Scientist: The target is a bacterial UBP-type domain-containing protein: MATECKHIEQAGNPEPRTNGCEECLKMGAQWVHLRRCLECGHVGCCDSSPNKHATKHFHQTKHPVVQSFEPGETWVWCFEDRIFMEDRPEQGDSARI

The starting nanobody, numbered sequentially along its chain, is: QVQLQQSGGGLVQAGGSLRLSCAASGRILSRFAMGWFRQAPGKEREFVGGIDRIGGRTTYADSVRGRFTISRDDAKATVYLQMNSLKPEDTAVYYCATGLDSYVNTDVSTYYIWGQGTQVTVSS

A model of the two together, with the target as the first chain:
């Protein structure tokens, strides 16, 4: 049973650093959907976007977990373990280190 | 962690048909678009077609347009690739895959969750 991803369990809940894709805002580019890095709060654009900043952020930092930053969506993705979950374990538990 | 389970495939004569299935675990199909790719020996993995999350909009590579049809059954969390009028050049391992978005992308690098692959062999 693929029961758990330690990265998701240990992920934080950082404030989003920007209200849009951080890199796209600086360069004046467009995005389709947004992801929030659960390690540092980076907000990056999805892989359907021209620039794919969320995935680039993972490759640059190795921060493994993003959460959808779209209204009404709570799912998370772990790039390292390649696991998708609709909801994190209870919020705050992962921040209790 | 198998999140896409493929079935179908096999050996078929040229001009024949096959249907491939790709069963998704969890809510993958309700959240993301699904793509089909294939890889012939000695070649790179190439886009075959895909279906958006909502509305059933489909996209196909030129080499298969009009012969292959993609559909989805949300109740079974399964996407199908119906392959008609098969040709020897369609021989390949076929993969279903998804990225993290609602729309089909033809760029293989945007796909992170892959099925295990299904061999299709078309004899002349």
């Amino acid at each position: 049973m693929a029961t758990e991803c330690k990265h998701i369990e240990q992920a934080g809940n950082p404030e989003p650093r920007t209200n849009g894709c951080e890199e796209c805002l600086k360069m004046g580019a467009q995005w389709v959907h947004l992801r929030r890095c659960l390690e540092c709060g980076h907000v990056g654009c999805c892989d359907s976007s021209p620039n794919k900043h969320a995935t680039k952020h993972f490759h640059q930092t190795k921060h493994p977990v993003v959460q959808s930053f779209e209204p009404g969506e709570t799912w998370v993705w772990c790039f390292e373990d390649r696991i998708f979950m609709e909801d994190r374990p209870e919020q705050g538990d992962s921040a209790r280190i | 962690q198998v999140q896409l389970q493929q079935s179908g495939g096999g050996l078929v004569q040229a001009g024949g048909s096959l249907r491939l299935s790709c069963a998704a675990s969890g809510r993958i199909l309700s959240r993301f678009a699904m793509g089909w790719f294939r890889q012939a020996p000695g070649k790179e993995r190439e886009f075959v077609g895909g279906i958006d999350r909502i509305g059933g909009r489909t996209t196909y590579a030129d080499s298969v347009r009009g012969r292959f049809t993609i559909s989805r059954d949300d109740a079974k969390a399964t996407v199908y690739l119906q392959m008609n009028s098969l040709k020897p050049e369609d021989t390949a391992v076929y993969y279903c895959a998804t990225g993290l978005d609602s729309y089909v992308n033809t760029d293989v690098s945007t796909y992170y969750i892959w099925g295990q692959g299904t061999q299709v062999t078309v004899s002349s």

Colleague: All the structures and binding effects we discuss are computed predictions, not laboratory measurements.

Scientist: What does Ser102Ala do in the nanobody's CDR3?

Colleague: Predicted affinity is essentially unchanged. Serine only grazes the target's His33, and alanine does the same, so the hydroxyl seems to contribute little. The starting design remains the running best.

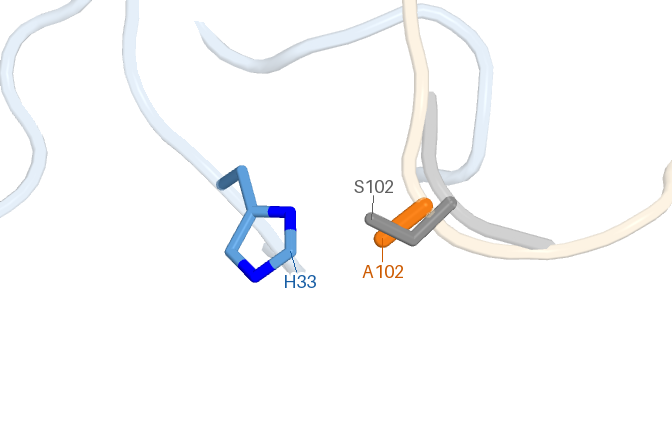
Ser102Ala is shown by target His33, with the old side chain in gray, the new one in orange and target residues in blue. In every panel, a dashed line is a polar contact in that particular model; the description keeps to bonds found in a majority of the models.

Scientist: What about Arg31Tyr/Ser102Arg, in CDR1 and CDR3?

Colleague: The modelled interface improves, and this mutant becomes the running best. Arg31 lay against the target's Trp75 and formed a salt bridge with its Glu86. Tyrosine keeps the Trp75 contact, hydrogen-bonds to Glu86 instead, and also reaches target Glu73 and Phe84. Meanwhile, Arg102 settles against target His33 and forms a salt bridge with Glu73. An aromatic ring suits the first patch and a long, positive side chain the second, but we can't divide the credit between them.

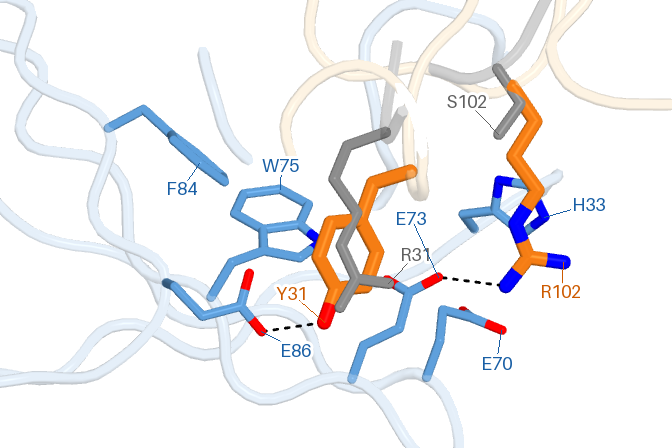
Arg31Tyr/Ser102Arg is shown with target His33, Glu73, Trp75, Phe84 and Glu86.

Scientist: How does Phe32Leu/Arg102Tyr fare, again in CDR1 and CDR3?

Colleague: It is less likely to bind, by the model, so the running best stays. Phe32 rested on the target's Trp75 and Phe84, while Arg102 paired with its Glu73. The mutant has no reliable predicted placement, so its contacts are unknown. It gives up both an aromatic ring at 32 and a charge at 102, and either could matter.

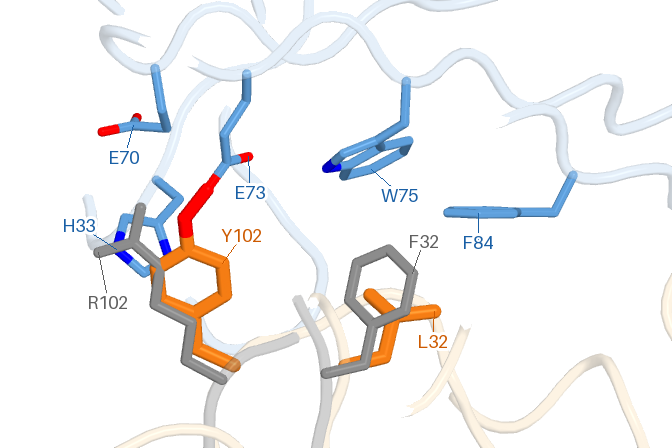
Phe32Leu/Arg102Tyr is shown with target His33, Glu73, Trp75 and Phe84.

Scientist: What happens with Tyr31Met in CDR1?

Colleague: The modelled interface is about as good as before, and Tyr31 stays. Methionine still touches the target's Trp75 and Phe84 but loses its Glu73 and Glu86, including the hydrogen bond. The nanobody's Leu100 also gains contact with Phe84. Covering the target's aromatic rings may matter more here than that hydrogen bond.

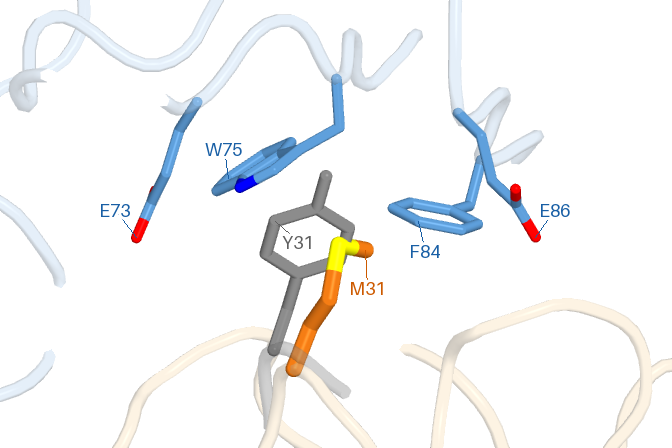
Tyr31Met is shown with target Glu73, Trp75, Phe84 and Glu86.

Scientist: And Phe32Leu by itself?

Colleague: Predicted affinity holds about level, so the running best keeps Phe32. Leucine retains the target's Phe84 but lets go of its Trp75, and the nanobody's Tyr112 loses a hydrogen bond to target Thr55. Since leucine is tolerated alone, the earlier double mutant probably suffered from Arg102Tyr, or from the combination.

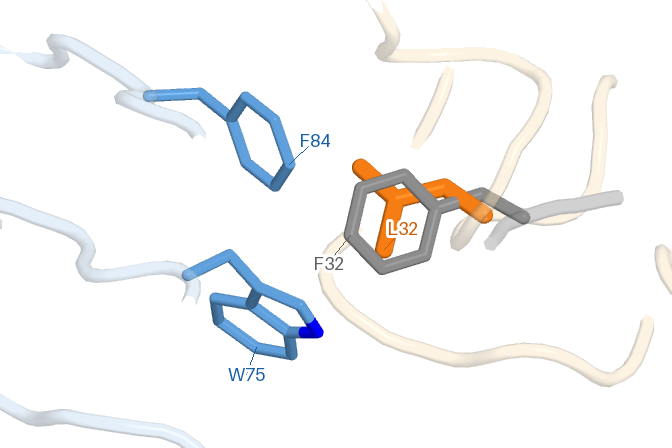
Phe32Leu is shown with target Trp75 and Phe84.

Scientist: What comes of Leu100Phe/Tyr112Phe, both in CDR3?

Colleague: The modelled interface deteriorates sharply, and neither substitution is kept. Leu100 and Tyr112 both leaned on the target's Trp77, with backbone hydrogen bonds to its Arg35 and Arg82, respectively. Tyr112 also hydrogen-bonded to target Asp47 and Thr55, which phenylalanine's side chain cannot do without a hydroxyl. That loss or crowding at 100 could be responsible, but the mutant's position on the target is too uncertain to say.

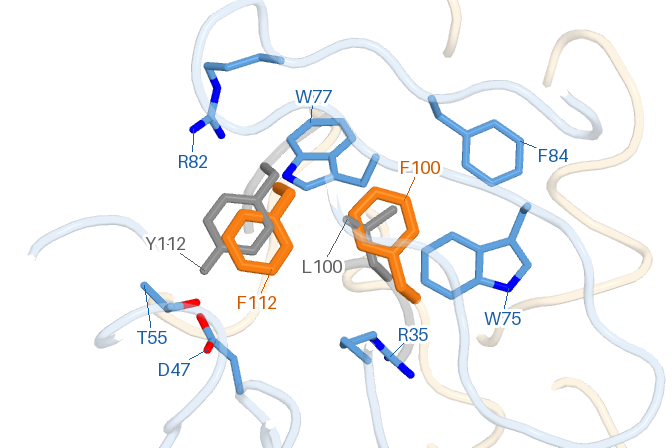
Leu100Phe/Tyr112Phe is shown with target Arg35, Asp47, Thr55, Trp77 and Arg82.

Scientist: Does Arg102His change anything?

Colleague: It is about equally likely to bind, by the model, and Arg102 stays. Histidine keeps the contact with the target's His33 and replaces the salt bridge to its Glu73 with a hydrogen bond. That suggests a suitably placed donor can serve here without a full positive charge.

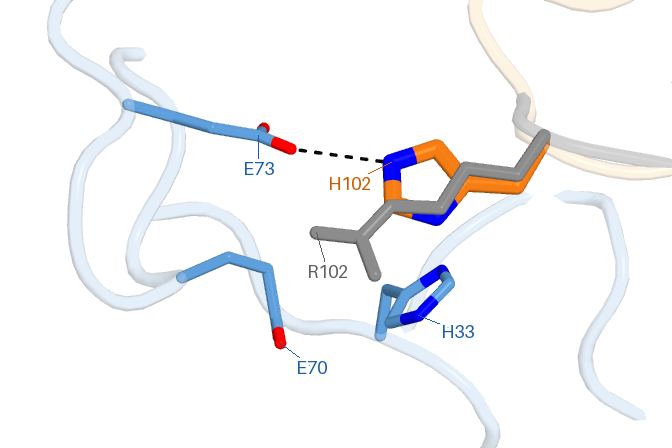
Arg102His is shown with target His33, Glu70 and Glu73.

Scientist: What about Asp101Glu, next door in CDR3?

Colleague: Predicted affinity rises, and Glu101 joins the running best. Aspartate already formed a salt bridge with the target's Arg35 and a hydrogen bond with its Ser48. Glutamate, longer by a methylene, keeps both, fits against target Cys46 and Asp47, and hydrogen-bonds to the backbone of Asp47 and Ser48. The extra reach seems to outweigh two costs: its negative charge sits near Asp47's, and the nanobody's Thr110 loses touch with that residue.

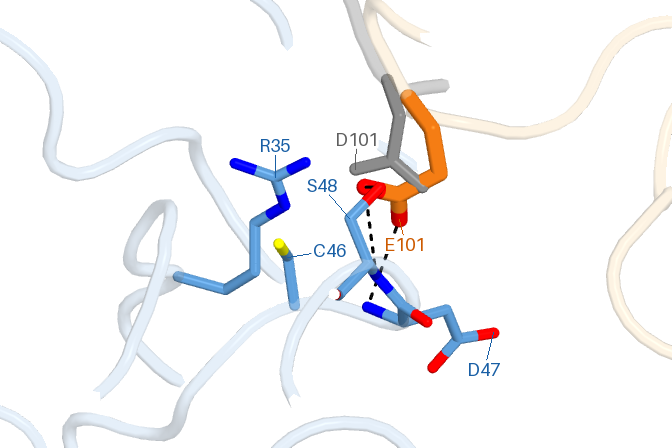
Asp101Glu is shown with target Arg35, Cys46, Asp47 and Ser48.

Scientist: How does Phe32Trp do in CDR1?

Colleague: Predicted affinity falls steeply, so Phe32 stays. Tryptophan meets the same target residues, Trp75 and Phe84, so the contacts don't explain the drop. Its larger ring system may fit poorly in a space that accepts phenylalanine or leucine.

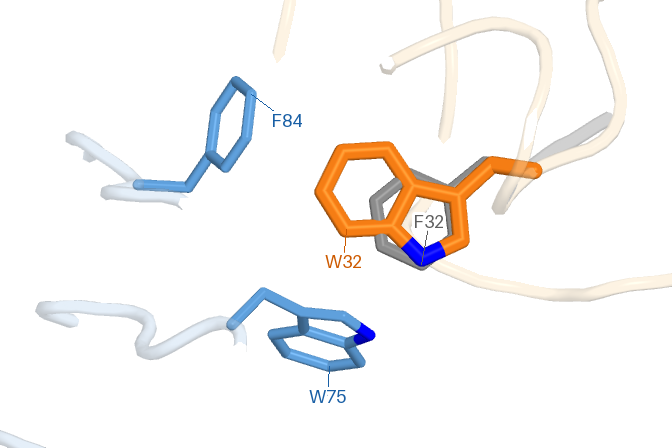
Phe32Trp is shown with target Trp75 and Phe84.

Scientist: And Gly26Phe, earlier in that loop?

Colleague: The modelled interface neither improves nor deteriorates appreciably, and Gly26 stays. Neither residue makes lasting contact with the target, so the added ring has no evident partner. Elsewhere, the nanobody's Arg27 picks up target Phe84 and its Thr110 regains target Asp47, without a clear benefit.

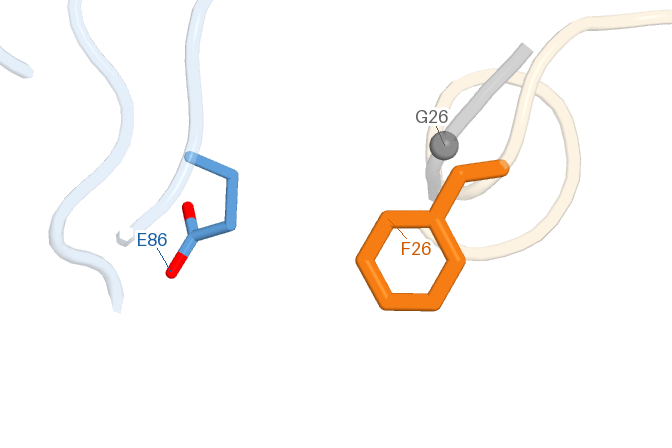
Gly26Phe is shown with target Glu86.

Scientist: What does Thr110Asn do in CDR3?

Colleague: Predicted affinity hardly moves, and the running best keeps threonine. Both side chains merely brush the target's Asp47 and Lys52. Exchanging one small polar residue for another at the margin of the interface apparently makes little difference.

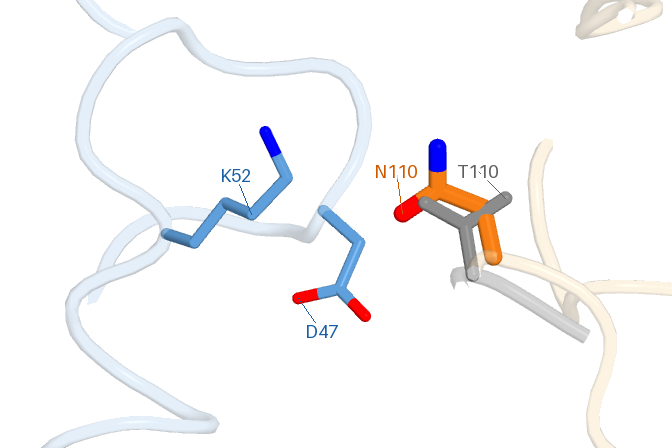
Thr110Asn is shown with target Asp47 and Lys52.

Scientist: What about Tyr31Val in CDR1?

Colleague: This mutant is less likely to bind, by the model, so Tyr31 remains. In the running best, tyrosine lies against the target's Glu73 and Trp75, whereas valine reaches only Trp75. Methionine also lost Glu73 without harm, so that alone is an unlikely cause. More plausibly, valine is too short to cover this surface as tyrosine or methionine can.

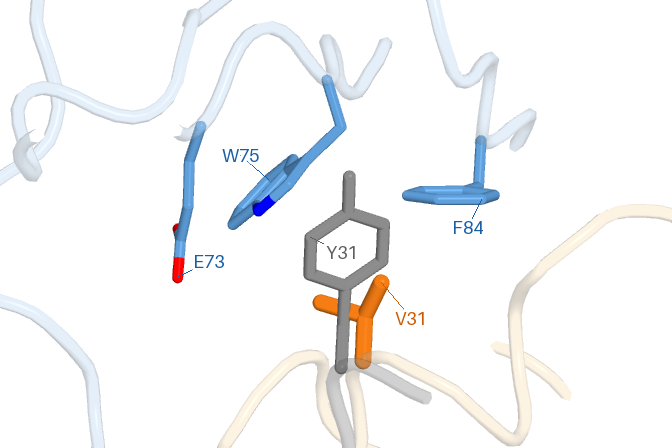
Tyr31Val is shown with target Glu73, Trp75 and Phe84.

Scientist: And Phe32Tyr beside it?

Colleague: The modelled interface deteriorates severely, and the substitution is dropped. Phenylalanine sat against the target's Trp75 and Phe84, but the tyrosine mutant cannot be placed with confidence. Taken with leucine and tryptophan, this suggests a snug, nonpolar site with little tolerance for extra bulk or a polar group.

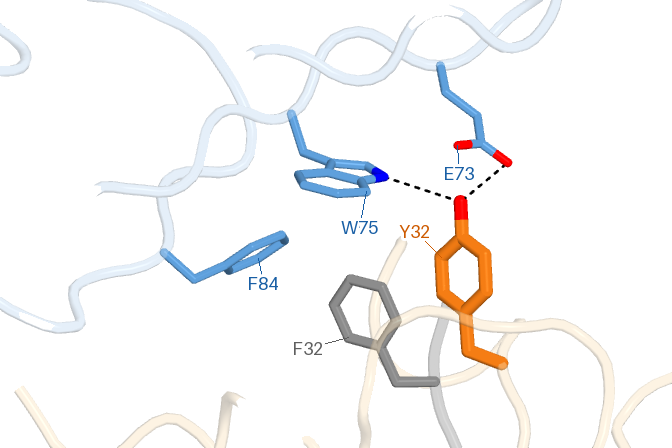
Phe32Tyr is shown with target Glu73, Trp75 and Phe84.

Scientist: How does Asn105Leu fare in CDR3?

Colleague: It is more likely to bind, by the model, and becomes the running best. Asparagine had no persistent contact with the target. Leucine lies against target Asp47 and Ser48, the loop that the nanobody's Glu101 also holds, and Thr110 of the nanobody regains contact with Asp47. Even polar residues offer carbon surface to pack against, and leucine probably takes advantage of that.

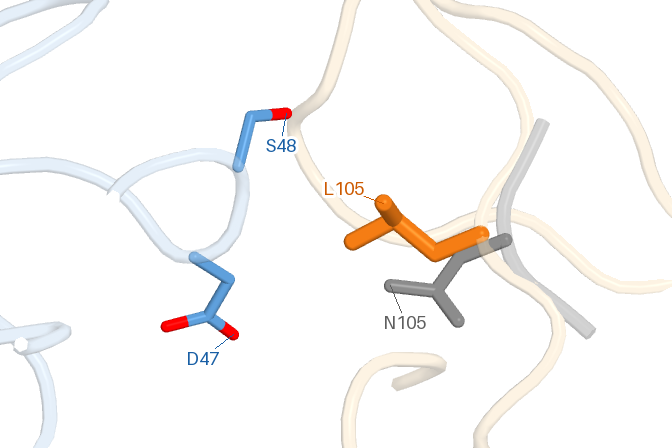
Asn105Leu is shown with target Asp47 and Ser48.

Scientist: What happens with Ile113Arg, at the end of CDR3?

Colleague: There is a large fall in predicted affinity, so Ile113 stays. Isoleucine rested on the target's Trp77, whereas arginine finds no stable partner, and the nanobody's Tyr112 loses its hydrogen bond to target Thr55. That bond also vanished harmlessly with Phe32Leu, so the likelier cause is replacing a compact hydrophobic contact with a long, charged side chain.

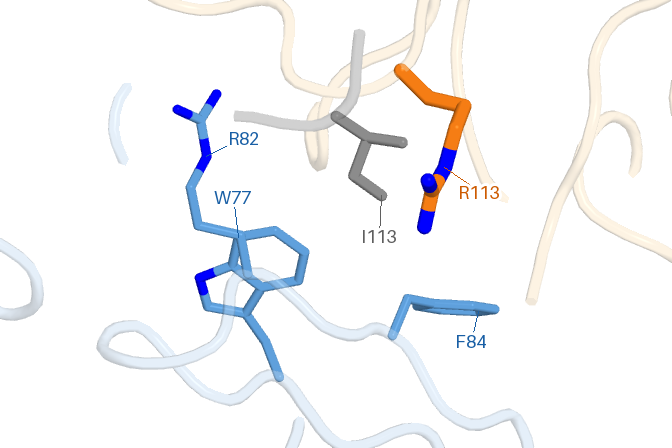
Ile113Arg is shown with target Trp77, Arg82 and Phe84.

Scientist: And Arg102Lys in the same loop?

Colleague: The modelled interface is much the same, and Arg102 is retained. Lysine reproduces both the contact with the target's His33 and the salt bridge to its Glu73. The nanobody's Arg27 adds a backbone hydrogen bond with target Glu86, to no clear effect. Either positive side chain seems adequate at 102.

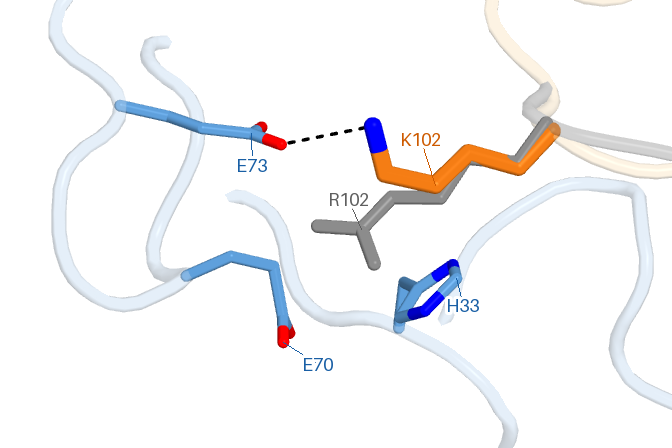
Arg102Lys is shown with target His33, Glu70 and Glu73.

Scientist: What about Arg27Tyr/Glu101Asp, in CDR1 and CDR3?

Colleague: Predicted affinity falls, and the running best is unchanged. Tyr27 still touches the target's Glu86 but cannot form arginine's salt bridge. Asp101 keeps hydrogen bonds to target Ser48, yet loses the Arg35 salt bridge, the Cys46 contact and the bond to Asp47's backbone, while staying near Asp47's negative charge. The nanobody's Tyr103 gains contact with target Val32. The earlier benefit of Asp101Glu makes its reversal a suspect, though Tyr27 may contribute too.

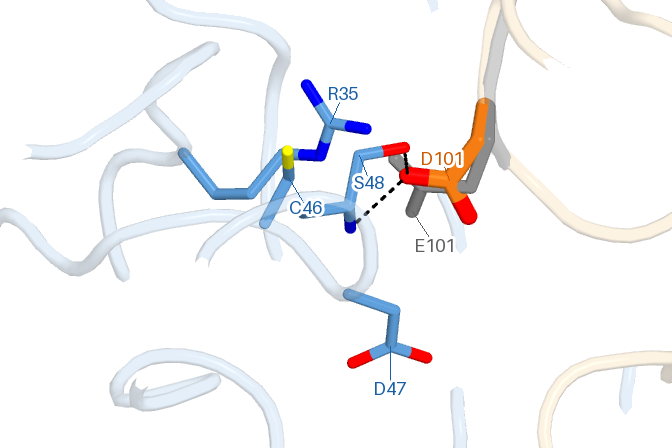
Glu101Asp is shown with target Arg35, Cys46, Asp47 and Ser48.

Scientist: What does Arg27Pro do in CDR1?

Colleague: The modelled interface improves, and this mutant becomes the running best. Proline stays against the target's Glu86 but gives up the salt bridge, so the contacts don't account for the gain. Proline restricts backbone motion and may hold CDR1 in a favorable shape. The salt bridge, at least, appears dispensable.

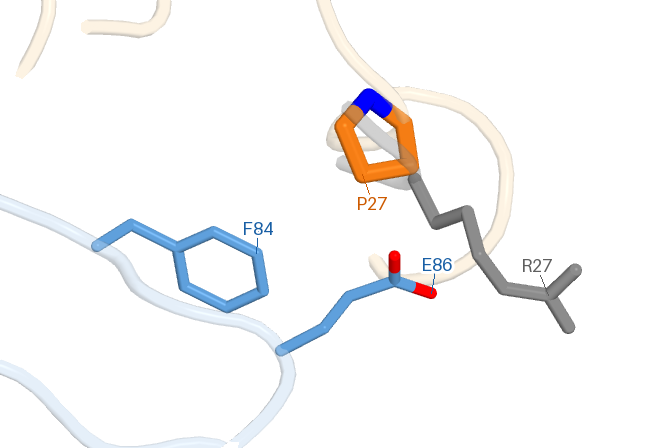
Arg27Pro is shown with target Phe84 and Glu86.

Scientist: Which design comes out best overall?

Colleague: The one carrying Arg27Pro/Arg31Tyr/Asp101Glu/Ser102Arg/Asn105Leu. Its predicted affinity is far above the starting design's, and its interface is modelled with confidence. Its sequence is: QVQLQQSGGGLVQAGGSLRLSCAASGPILSYFAMGWFRQAPGKEREFVGGIDRIGGRTTYADSVRGRFTISRDDAKATVYLQMNSLKPEDTAVYYCATGLERYVLTDVSTYYIWGQGTQVTVSS

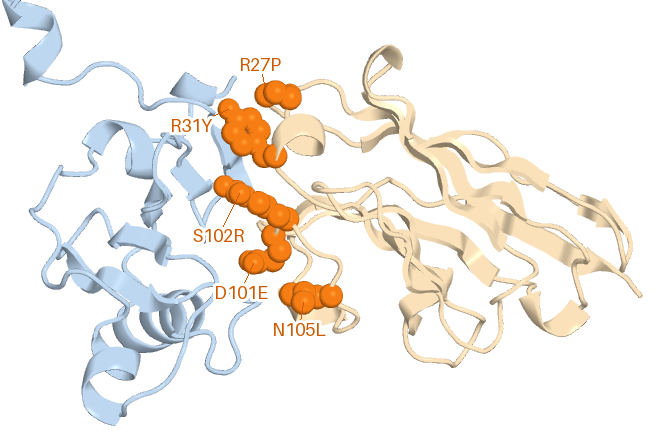
The final complex is shown with the target in pale blue, the nanobody in pale orange and the side chains that differ from the start as orange spheres.

Scientist: So what does this target want from a binder?

Colleague: The predictions favor covering its aromatic residues with well-fitted, largely hydrophobic side chains. Against target Trp75 and Phe84, that means tyrosine or methionine at nanobody position 31, and phenylalanine or leucine at 32. Target Trp77 is met by the nanobody's Leu100, Tyr112 and Ile113, with Tyr112 also hydrogen-bonding to target Asp47 and Thr55.

Around that core, they favor glutamate at nanobody position 101, reaching target Arg35 and the loop from Cys46 to Ser48, and leucine at 105 against the same loop. At 102, arginine, lysine or histidine can engage target His33 and Glu73. Proline is preferred to arginine at 27, while the substitutions at 26 and 110 make little difference.

The predictions argue against valine at 31, tryptophan or tyrosine at 32, and arginine at 113. They also disfavor Leu100Phe/Tyr112Phe, Phe32Leu/Arg102Tyr and Arg27Tyr/Glu101Asp, although the blame within those pairs is not settled.